# Reshaping a minibinder for a Bacillus IrrE-like protein

The starting design is an 81-residue helical minibinder that rests mainly on its third and fourth helices. Its target is an IrrE N-terminal-like domain-containing protein from the Bacillus cereus group.

Target sequence: MPKIYFRIFVSPDADISNERINWDLYIARRILKIQTWFIRNKEQGLNYFTLPKKYKFSDIVCRLSGKTEKELADYDPGTQKFKGDGRIINVYYLGGDAAGACEATGLSNNEATKGDFPILGSIYLSNNNTDEGKYLFSHELVHILFSRLVTTNEEGGNVRYDIIQDNPIEHDRDGHVTDVNNLMNRTTPVPTPFIEATRQAIRQGTPLPEIPQDLLTEKQREKALESQFVFK

Starting binder: MESKELKELLRAAKKKNLDEFLKALEKYARTSKKSLMFFNYLEMYETANEEERKEILEDIKDYLRYQFKDSEEYKEVFGKK

In silico complex, binder last:
Amino acid sequence: MPKIYFRIFVSPDADISNERINWDLYIARRILKIQTWFIRNKEQGLNYFTLPKKYKFSDIVCRLSGKTEKELADYDPGTQKFKGDGRIINVYYLGGDAAGACEATGLSNNEATKGDFPILGSIYLSNNNTDEGKYLFSHELVHILFSRLVTTNEEGGNVRYDIIQDNPIEHDRDGHVTDVNNLMNRTTPVPTPFIEATRQAIRQGTPLPEIPQDLLTEKQREKALESQFVFK
Amino acid sequence: MESKELKELLRAAKKKNLDEFLKALEKYARTSKKSLMFFNYLEMYETANEEERKEILEDIKDYLRYQFKDSEEYKEVFGKK
Repeated sequence: MPKIYFRIFVSPDADISNERINWDLYIARRILKIQTWFIRNKEQGLNYFTLPKKYKFSDIVCRLSGKTEKELADYDPGTQKFKGDGRIINVYYLGGDAAGACEATGLSNNEATKGDFPILGSIYLSNNNTDEGKYLFSHELVHILFSRLVTTNEEGGNVRYDIIQDNPIEHDRDGHVTDVNNLMNRTTPVPTPFIEATRQAIRQGTPLPEIPQDLLTEKQREKALESQFVFK
Repeated sequence: MESKELKELLRAAKKKNLDEFLKALEKYARTSKKSLMFFNYLEMYETANEEERKEILEDIKDYLRYQFKDSEEYKEVFGKK
């Protein structure tokens, strides 16, 4: 089964209660039919590392310079063996008040590398721990899995690097589609009925419900699994 | 609240009986406040290779130790009397 590795970071003031991280991983596994692996915080017995200071999601969305993204990318919680591994996706559960306009963003690395892994992936999540927001992690993950490095040879011998969204169904320049039931619609669908049904099945000891299978087309799922971030 | 299920899981871990441990884990997961974590581990285990499976089992046992080392259930199963 294909798998994706995550390195998960949490701002000290981020709300990760009610198994927020585990819900995000659980949902992604069902949408993409993948295994969701992670870098273990063995010292604390956790699937995440706490950031050394508070980081606000608004600093990502409202900033002009990219300084916060760089500070986050430079942080190393003692996992030197995995630092700079281009196939591990970094996930940041950030703090502060809930963002007004944007509650998540996925970013393929804008600093293309010349090594074996041409792009790096990061997901930034706002301090919004609602059931309605539990498709946002998967939406941003799919943006990263659709990211491709394109090289263009320019006159004079210079090479230009662009990162595009390789979504196999018709989409805008940001990789968003018009089907309101598709995970990649700009207004991401809401998983509340699935979440409520899953909690009920757990309490009652009944079979766990299936997630809506039409959130991604088979072509989208196949393309996502071709990503450099997917271990076969 | 789920003292029976937790004790059965811990006893299976102590016995080193893998089949009993996995069955007890699924049963315990439905009573735990960490249900999704355990279902995620069970699904990872199903498709993992031998080395990955060993790592998953160690992670689950480490969690149980960190969470319950001071509990009566853990002391009953692993304690010396």

Binder helix 3 runs from the target's Glu19, along the helix bearing Asn22, Tyr26 and Arg29, to a strand bearing Gln35 and Trp37. Binder helix 4 meets the target's Lys3, Trp37 and Arg40.

All structures and binding effects here are computed, not measured, and may be mistaken. Each step changes the reference, meaning the best binder so far.

## Step 1

Problem: What follows from changing methionine 37 to phenylalanine and methionine 44 to asparagine, both in helix 3?

Solution: The pair ranks better and becomes the reference. Phe37 keeps methionine's contacts with the target's Glu19 and Asn22. Met44 lay against the target's Trp37 and Phe38, whereas Asn44 hydrogen-bonds to its Arg29, Gln35 and Thr36 backbone. A small amide plausibly suits this polar patch, though the two changes cannot be credited separately.

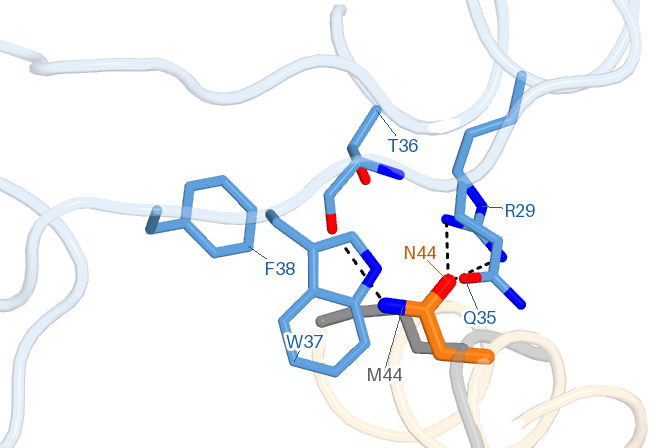
Methionine 44 (gray) to asparagine (orange), with the target's Arg29, Gln35, Thr36, Trp37 and Phe38 in blue. Only one of the repeated predictions is pictured each time, with dashes for its possible hydrogen bonds; the text counts only contacts that most of the models share.

## Step 2

Problem: How does leucine 36 to isoleucine, in helix 3, fare?

Solution: It ranks about level, so the reference stays. Both side chains nestle against the target's Glu19, Asn22, Trp23 and Tyr26, suggesting that this partly aromatic surface accepts either branching pattern.

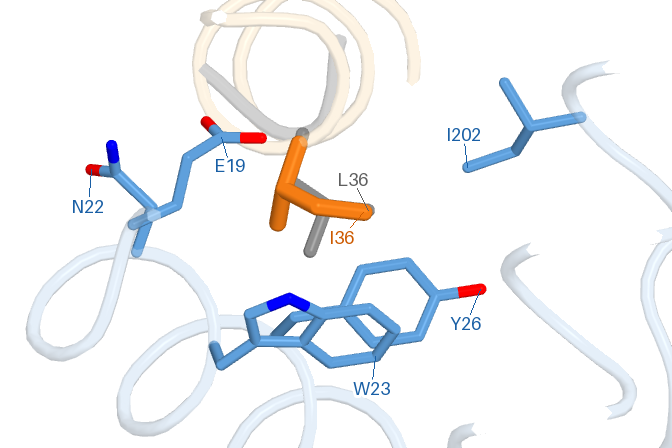
Leucine 36 to isoleucine, with the target's Glu19, Asn22, Trp23 and Tyr26.

## Step 3

Problem: What about alanine 48 to glutamine, in a loop, with aspartate 59 to glutamine, in helix 4?

Solution: This design comes out far behind in the prediction and is dropped. Ala48 only grazed the target's Gln35, while Asp59 formed a salt bridge with its Arg40, which neutral glutamine cannot do. The variant cannot be placed reliably on the target, so the responsible change is unknown.

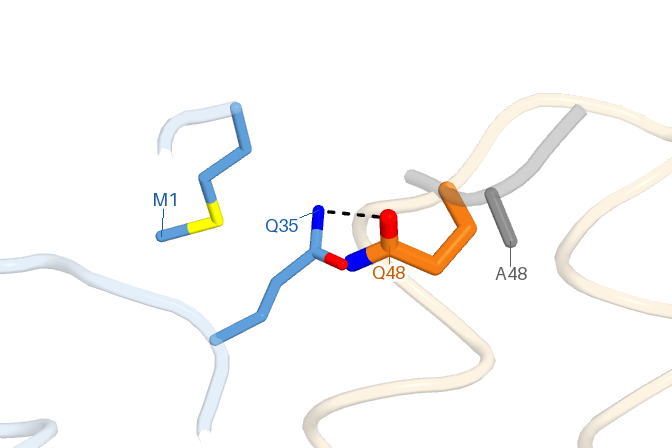
Alanine 48 to glutamine, with the target's Met1 and Gln35.

## Step 4

Problem: Suppose we change arginine 30 to glutamine, in helix 2, and lysine 33 to arginine, in the following loop?

Solution: The pair is predicted to bind more weakly and is set aside. Binder Arg30 leaned on the target's Gly205, which the shorter glutamine scarcely reaches. Either residue at 33 only skims the target's Glu19, and binder Ser35 loses its backbone hydrogen bond there. Lost reach at 30 is a possible cause, but it is not isolated.

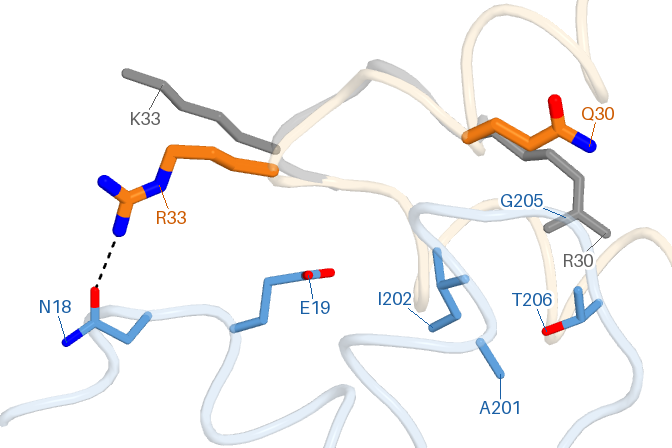
Arginine 30 to glutamine and lysine 33 to arginine, with the target's Glu19, Ile202 and Gly205.

## Step 5

Problem: What do leucine 36 to phenylalanine and phenylalanine 37 to serine do in helix 3?

Solution: They rank far worse and are discarded. Phe36 keeps most of leucine's contacts and adds the target's Ile202, while Ser37 still touches the target's Glu19 and Asn22. Binder Ser35 loses its backbone bond to Glu19. The redistributed bulk may unsettle this end of the helix, but such modest contact differences hardly explain so large a drop.

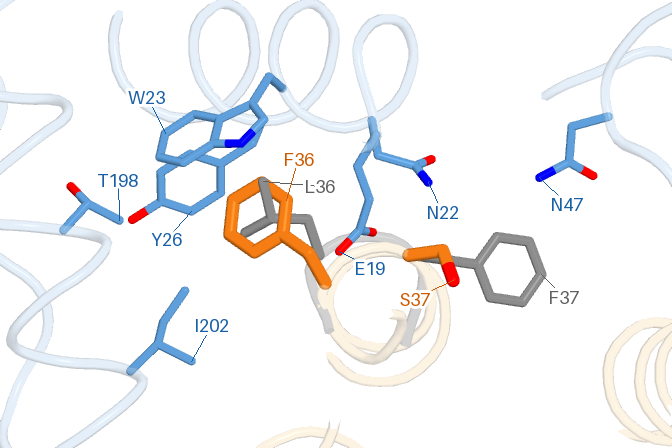
Leucine 36 to phenylalanine and phenylalanine 37 to serine, with the target's Glu19, Asn22, Trp23, Tyr26 and Ile202.

## Step 6

Problem: What is the effect of glutamate 52 to valine, in helix 4?

Solution: The design falls far behind in the prediction, and Glu52 stays. Glutamate forms a salt bridge with the target's Lys3 and lies against its Trp37. With valine, no dependable binding arrangement emerges, probably because it lacks both the charge and the reach.

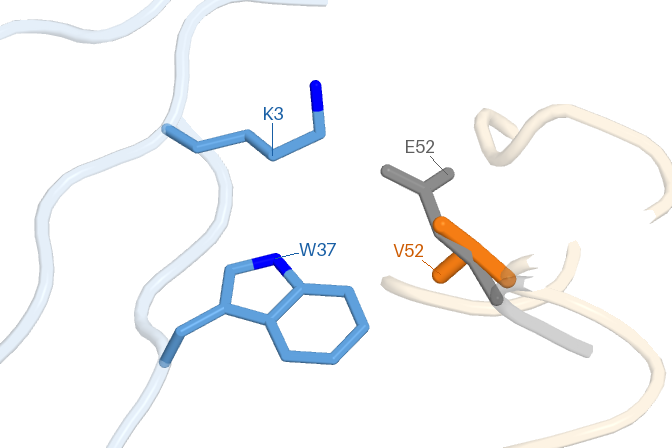
Glutamate 52 to valine, with the target's Lys3 and Trp37.

## Step 7

Problem: How does asparagine 40 to glutamine, in helix 3, compare?

Solution: Binding is predicted to be weaker, so Asn40 is retained. Asparagine hydrogen-bonds to the backbone of the target's Asn22 and rests on its Tyr26. Glutamine gives up both for the target's Thr36 and Phe38, and binder Asn44 loses its bond to the target's Arg29. The extra carbon appears to carry the amide away from its best partner.

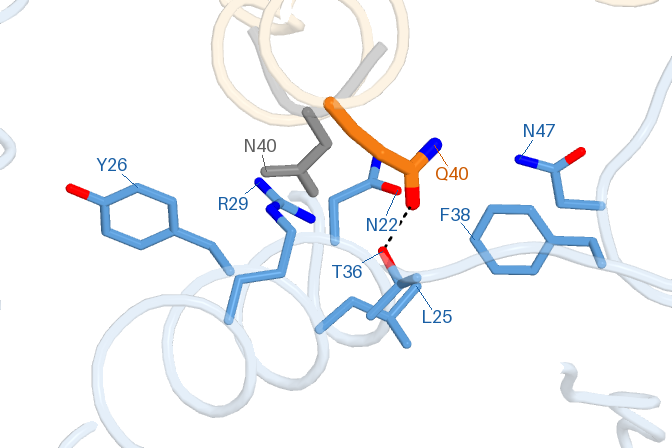
Asparagine 40 to glutamine, with the target's Asn22, Tyr26, Arg29, Thr36 and Phe38.

## Step 8

Problem: And asparagine 44 to glutamine, in the same helix?

Solution: This ranks worse, leaving the reference in place. Glutamine hydrogen-bonds to the target's Thr36 but loses asparagine's bonds to its Arg29 and Gln35. The shorter amide seems better sized to link the target's helix and strand.

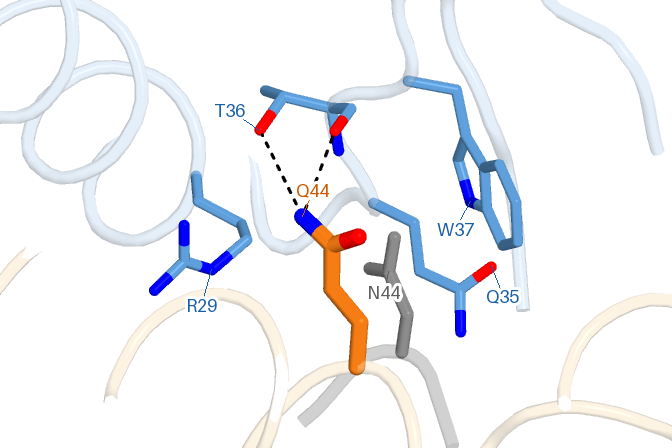
Asparagine 44 to glutamine, with the target's Arg29, Gln35 and Thr36.

## Step 9

Problem: What happens with phenylalanine 39 to leucine, in helix 3?

Solution: The prediction is essentially unchanged, and Phe39 remains. Leucine covers the target's Ile202 as phenylalanine does, so this hydrophobic contact apparently needs no aromatic ring.

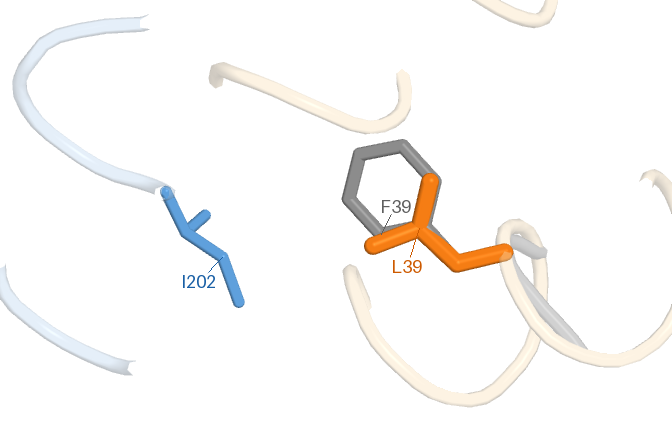
Phenylalanine 39 to leucine, with the target's Ile202.

## Step 10

Problem: Where does lysine 34 to aspartate, in the loop before helix 3, leave the design?

Solution: It is predicted to bind more tightly and becomes the reference. Lysine made only glancing contact with the target's Glu19, and aspartate puts a like charge nearby, so that pairing does not explain the gain. Binder Ser35 and Thr47 pick up contacts with the target's Ile202 and Met1, respectively. Aspartate often stabilizes the start of a helix, which might help here.

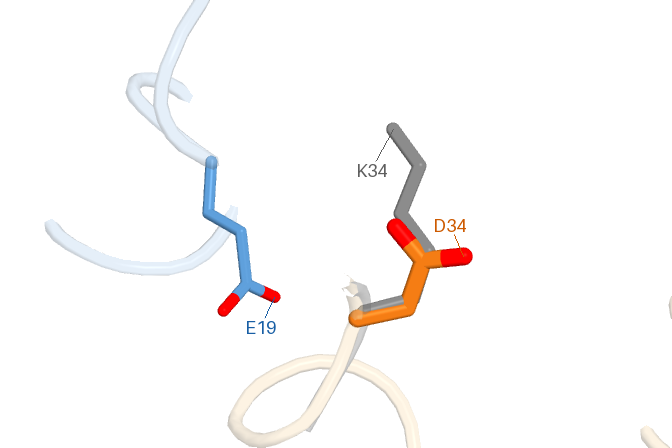
Lysine 34 to aspartate, with the target's Glu19.

## Step 11

Problem: What comes of glutamate 43 to aspartate, in helix 3?

Solution: The variant comes out behind in the prediction and is not kept. Glutamate forms salt bridges with the target's Arg29 and Arg30, while aspartate holds only Arg29. The charge is the same, so the shorter reach is the likely cost.

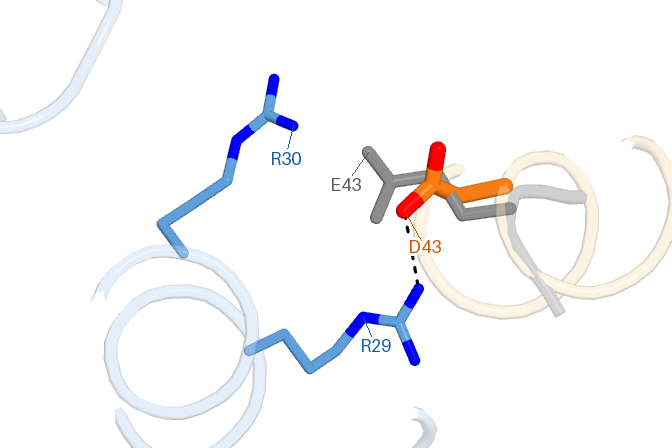
Glutamate 43 to aspartate, with the target's Arg29 and Arg30.

## Step 12

Problem: How does phenylalanine 37 to serine fare on its own?

Solution: It ranks worse, and Phe37 stays. The backbone hydrogen bond from position 37 to the target's Glu19 disappears, and binder Asn40 loses its hold on the target's Asn22 and Tyr26. Phenylalanine's contact is through its backbone, so the ring may help indirectly by seating the helix. Serine may therefore account for part of the drop in step 5.

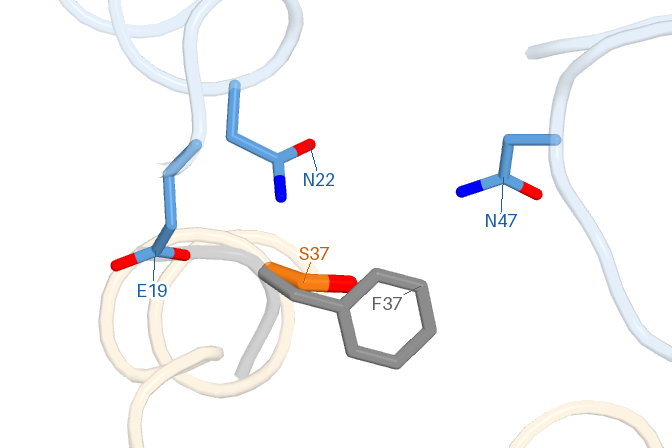
Phenylalanine 37 to serine, with the target's Glu19, Asn22 and Asn47.

## Step 13

Problem: What results from alanine 48 to serine together with aspartate 59 to histidine?

Solution: The pair ranks about the same, and the reference holds. Like alanine, Ser48 only brushes the target here. His59 loses the salt bridge to the target's Arg40 but touches that residue and Asn47, and hydrogen-bonds to the target's Gly45 backbone. Binder Glu58 now pairs with Arg40, perhaps compensating. A level result can also hide opposing effects.

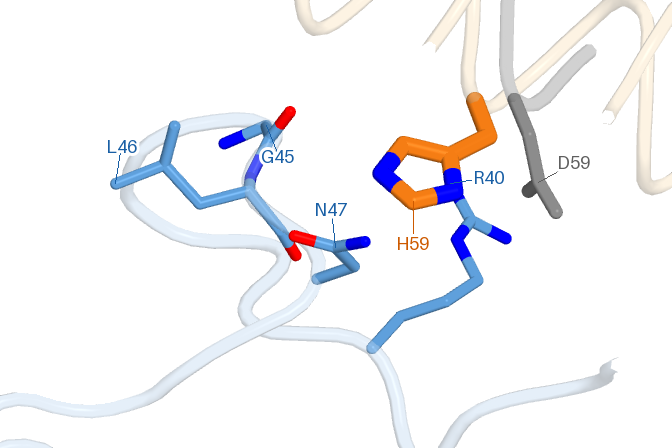
Aspartate 59 to histidine, with the target's Arg40, Gly45 and Asn47.

## Step 14

Problem: What does serine 35 to histidine do, at the start of helix 3?

Solution: Predicted binding weakens, so Ser35 is kept. Histidine preserves the contacts with the target's Glu19 and Ile202. Farther along, however, binder Asn40 loses the target's Asn22 and Tyr26, and binder Asn44 its backbone bond to the target's Gln35. The larger side chain may nudge the helix out of position.

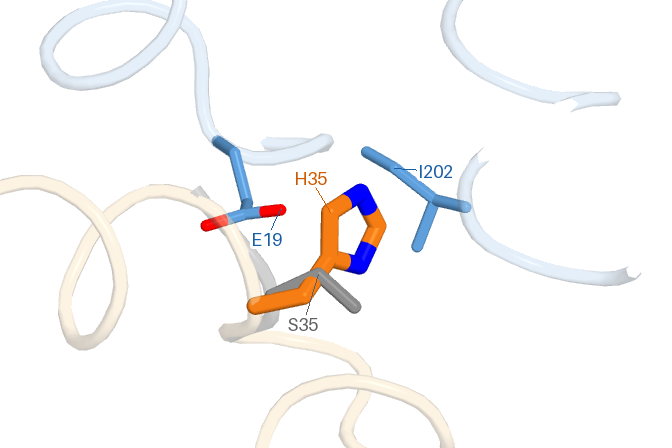
Serine 35 to histidine, with the target's Glu19 and Ile202.

## Step 15

Problem: How about phenylalanine 37 to valine with phenylalanine 39 to tyrosine?

Solution: The combination ranks far worse and is abandoned. Tyr39 touches the target's Leu208 in place of Ile202, and binder positions 35, 36 and 37 all lose their backbone bonds to the target's Glu19. Valine's poor fit in helices or tyrosine's added hydroxyl could be responsible, but neither is tested alone.

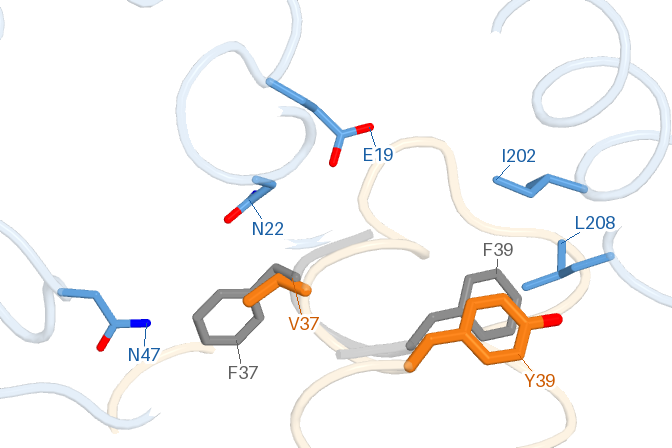
Phenylalanine 37 to valine and phenylalanine 39 to tyrosine, with the target's Glu19, Asn22, Ile202 and Leu208.

## Step 16

Problem: What follows from aspartate 59 to glutamate, in helix 4?

Solution: It is predicted to bind more weakly, and Asp59 remains. Glutamate still touches the target's Arg40, but the salt bridge is gone. The longer chain probably misplaces the charge, the reverse of the length preference at position 43.

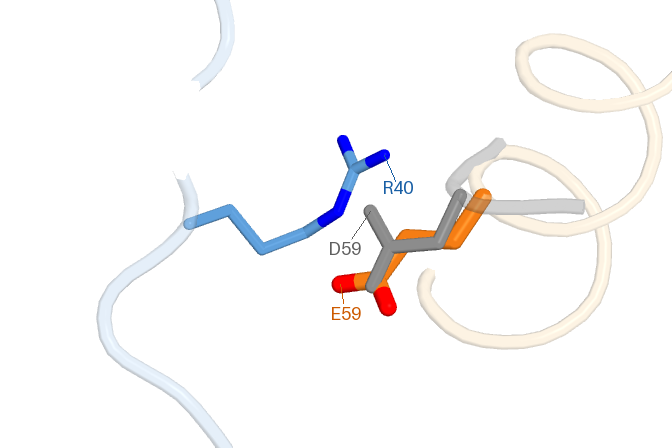
Aspartate 59 to glutamate, with the target's Arg40.

## Step 17

Problem: How does glutamate 52 to tyrosine compare?

Solution: It comes out far behind in the prediction and is rejected. As with valine, the binder's placement becomes uncertain. Since a small and a large uncharged residue both fare badly, glutamate's salt bridge to the target's Lys3 is probably what matters.

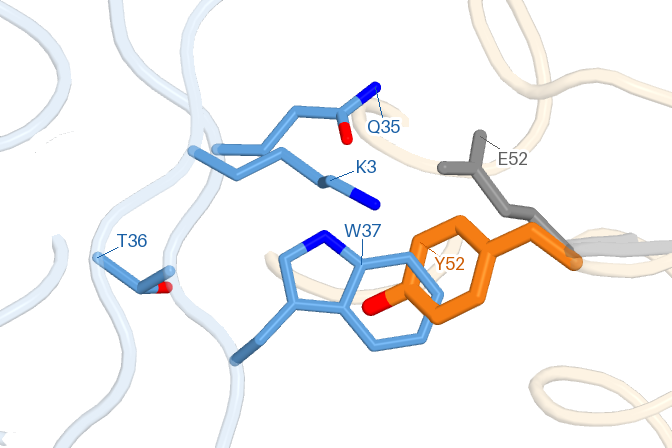
Glutamate 52 to tyrosine, with the variant laid onto the earlier design's pose beside the target's Lys3 and Trp37.

## Step 18

Problem: What does alanine 48 to serine do by itself?

Solution: The design comes out ahead in the prediction and becomes the reference. Serine's hydroxyl turns a faint touch into a hydrogen bond with the target's Gln35, and binder Thr47 gains a backbone bond to the same residue. Ser48 made no such bond in step 13, suggesting that His59 masked its benefit.

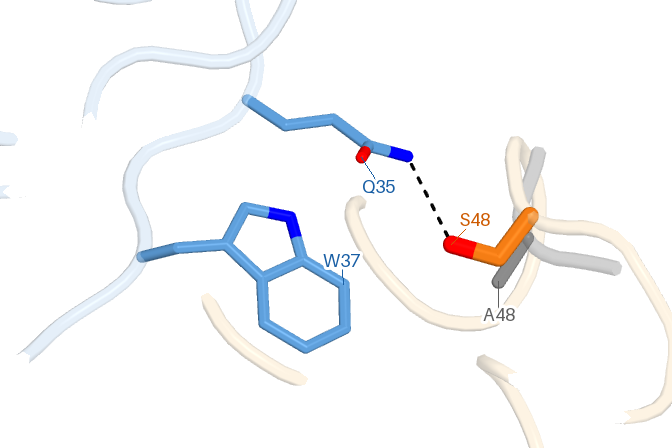
Alanine 48 to serine, with the target's Gln35 and Trp37.

## The best design

The design from step 18 is the best overall, ranking far better than the start, with a confidently predicted interface. It carries lysine 34 to aspartate, methionine 37 to phenylalanine, methionine 44 to asparagine and alanine 48 to serine.

Final binder: MESKELKELLRAAKKKNLDEFLKALEKYARTSKDSLFFFNYLENYETSNEEERKEILEDIKDYLRYQFKDSEEYKEVFGKK

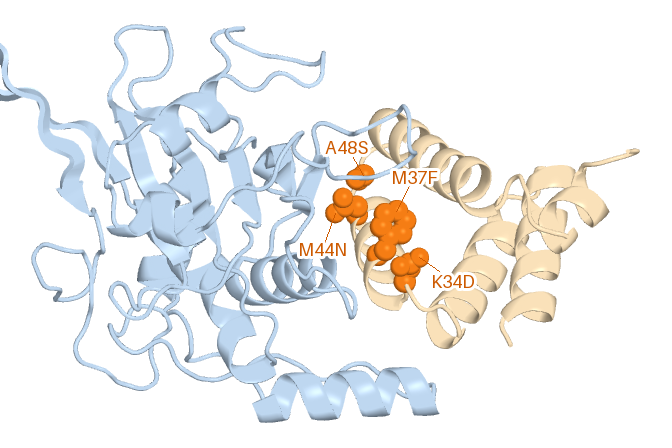
The final complex, with the target pale blue, the binder pale orange and side chains that differ from the start as orange spheres.

## What this target wants

The predictions favor acids of the right length opposite the target's positive charges: binder Glu52 for Lys3, Glu43 for Arg29 and Arg30, and Asp59 for Arg40. In the middle of the interface they favor short polar side chains: binder Asn40 for the target's Asn22 backbone, Asn44 for its Arg29, Gln35 and Thr36, and Ser48 for its Gln35.

Near the start of helix 3, they favor keeping the backbone bonds to the target's Glu19, with binder Asp34, a small Ser35 and a bulky Phe37. The hydrophobic contacts are more forgiving: leucine or isoleucine serves at binder position 36 against the target's Trp23 and Tyr26, and phenylalanine or leucine at 39 against its Ile202.

The predictions argue against lengthening the binder's side chains at 40, 44 or 59, shortening the acid at 43, and placing histidine at 35 or serine at 37. Among single changes, replacing Glu52 with an uncharged residue carries the largest predicted cost.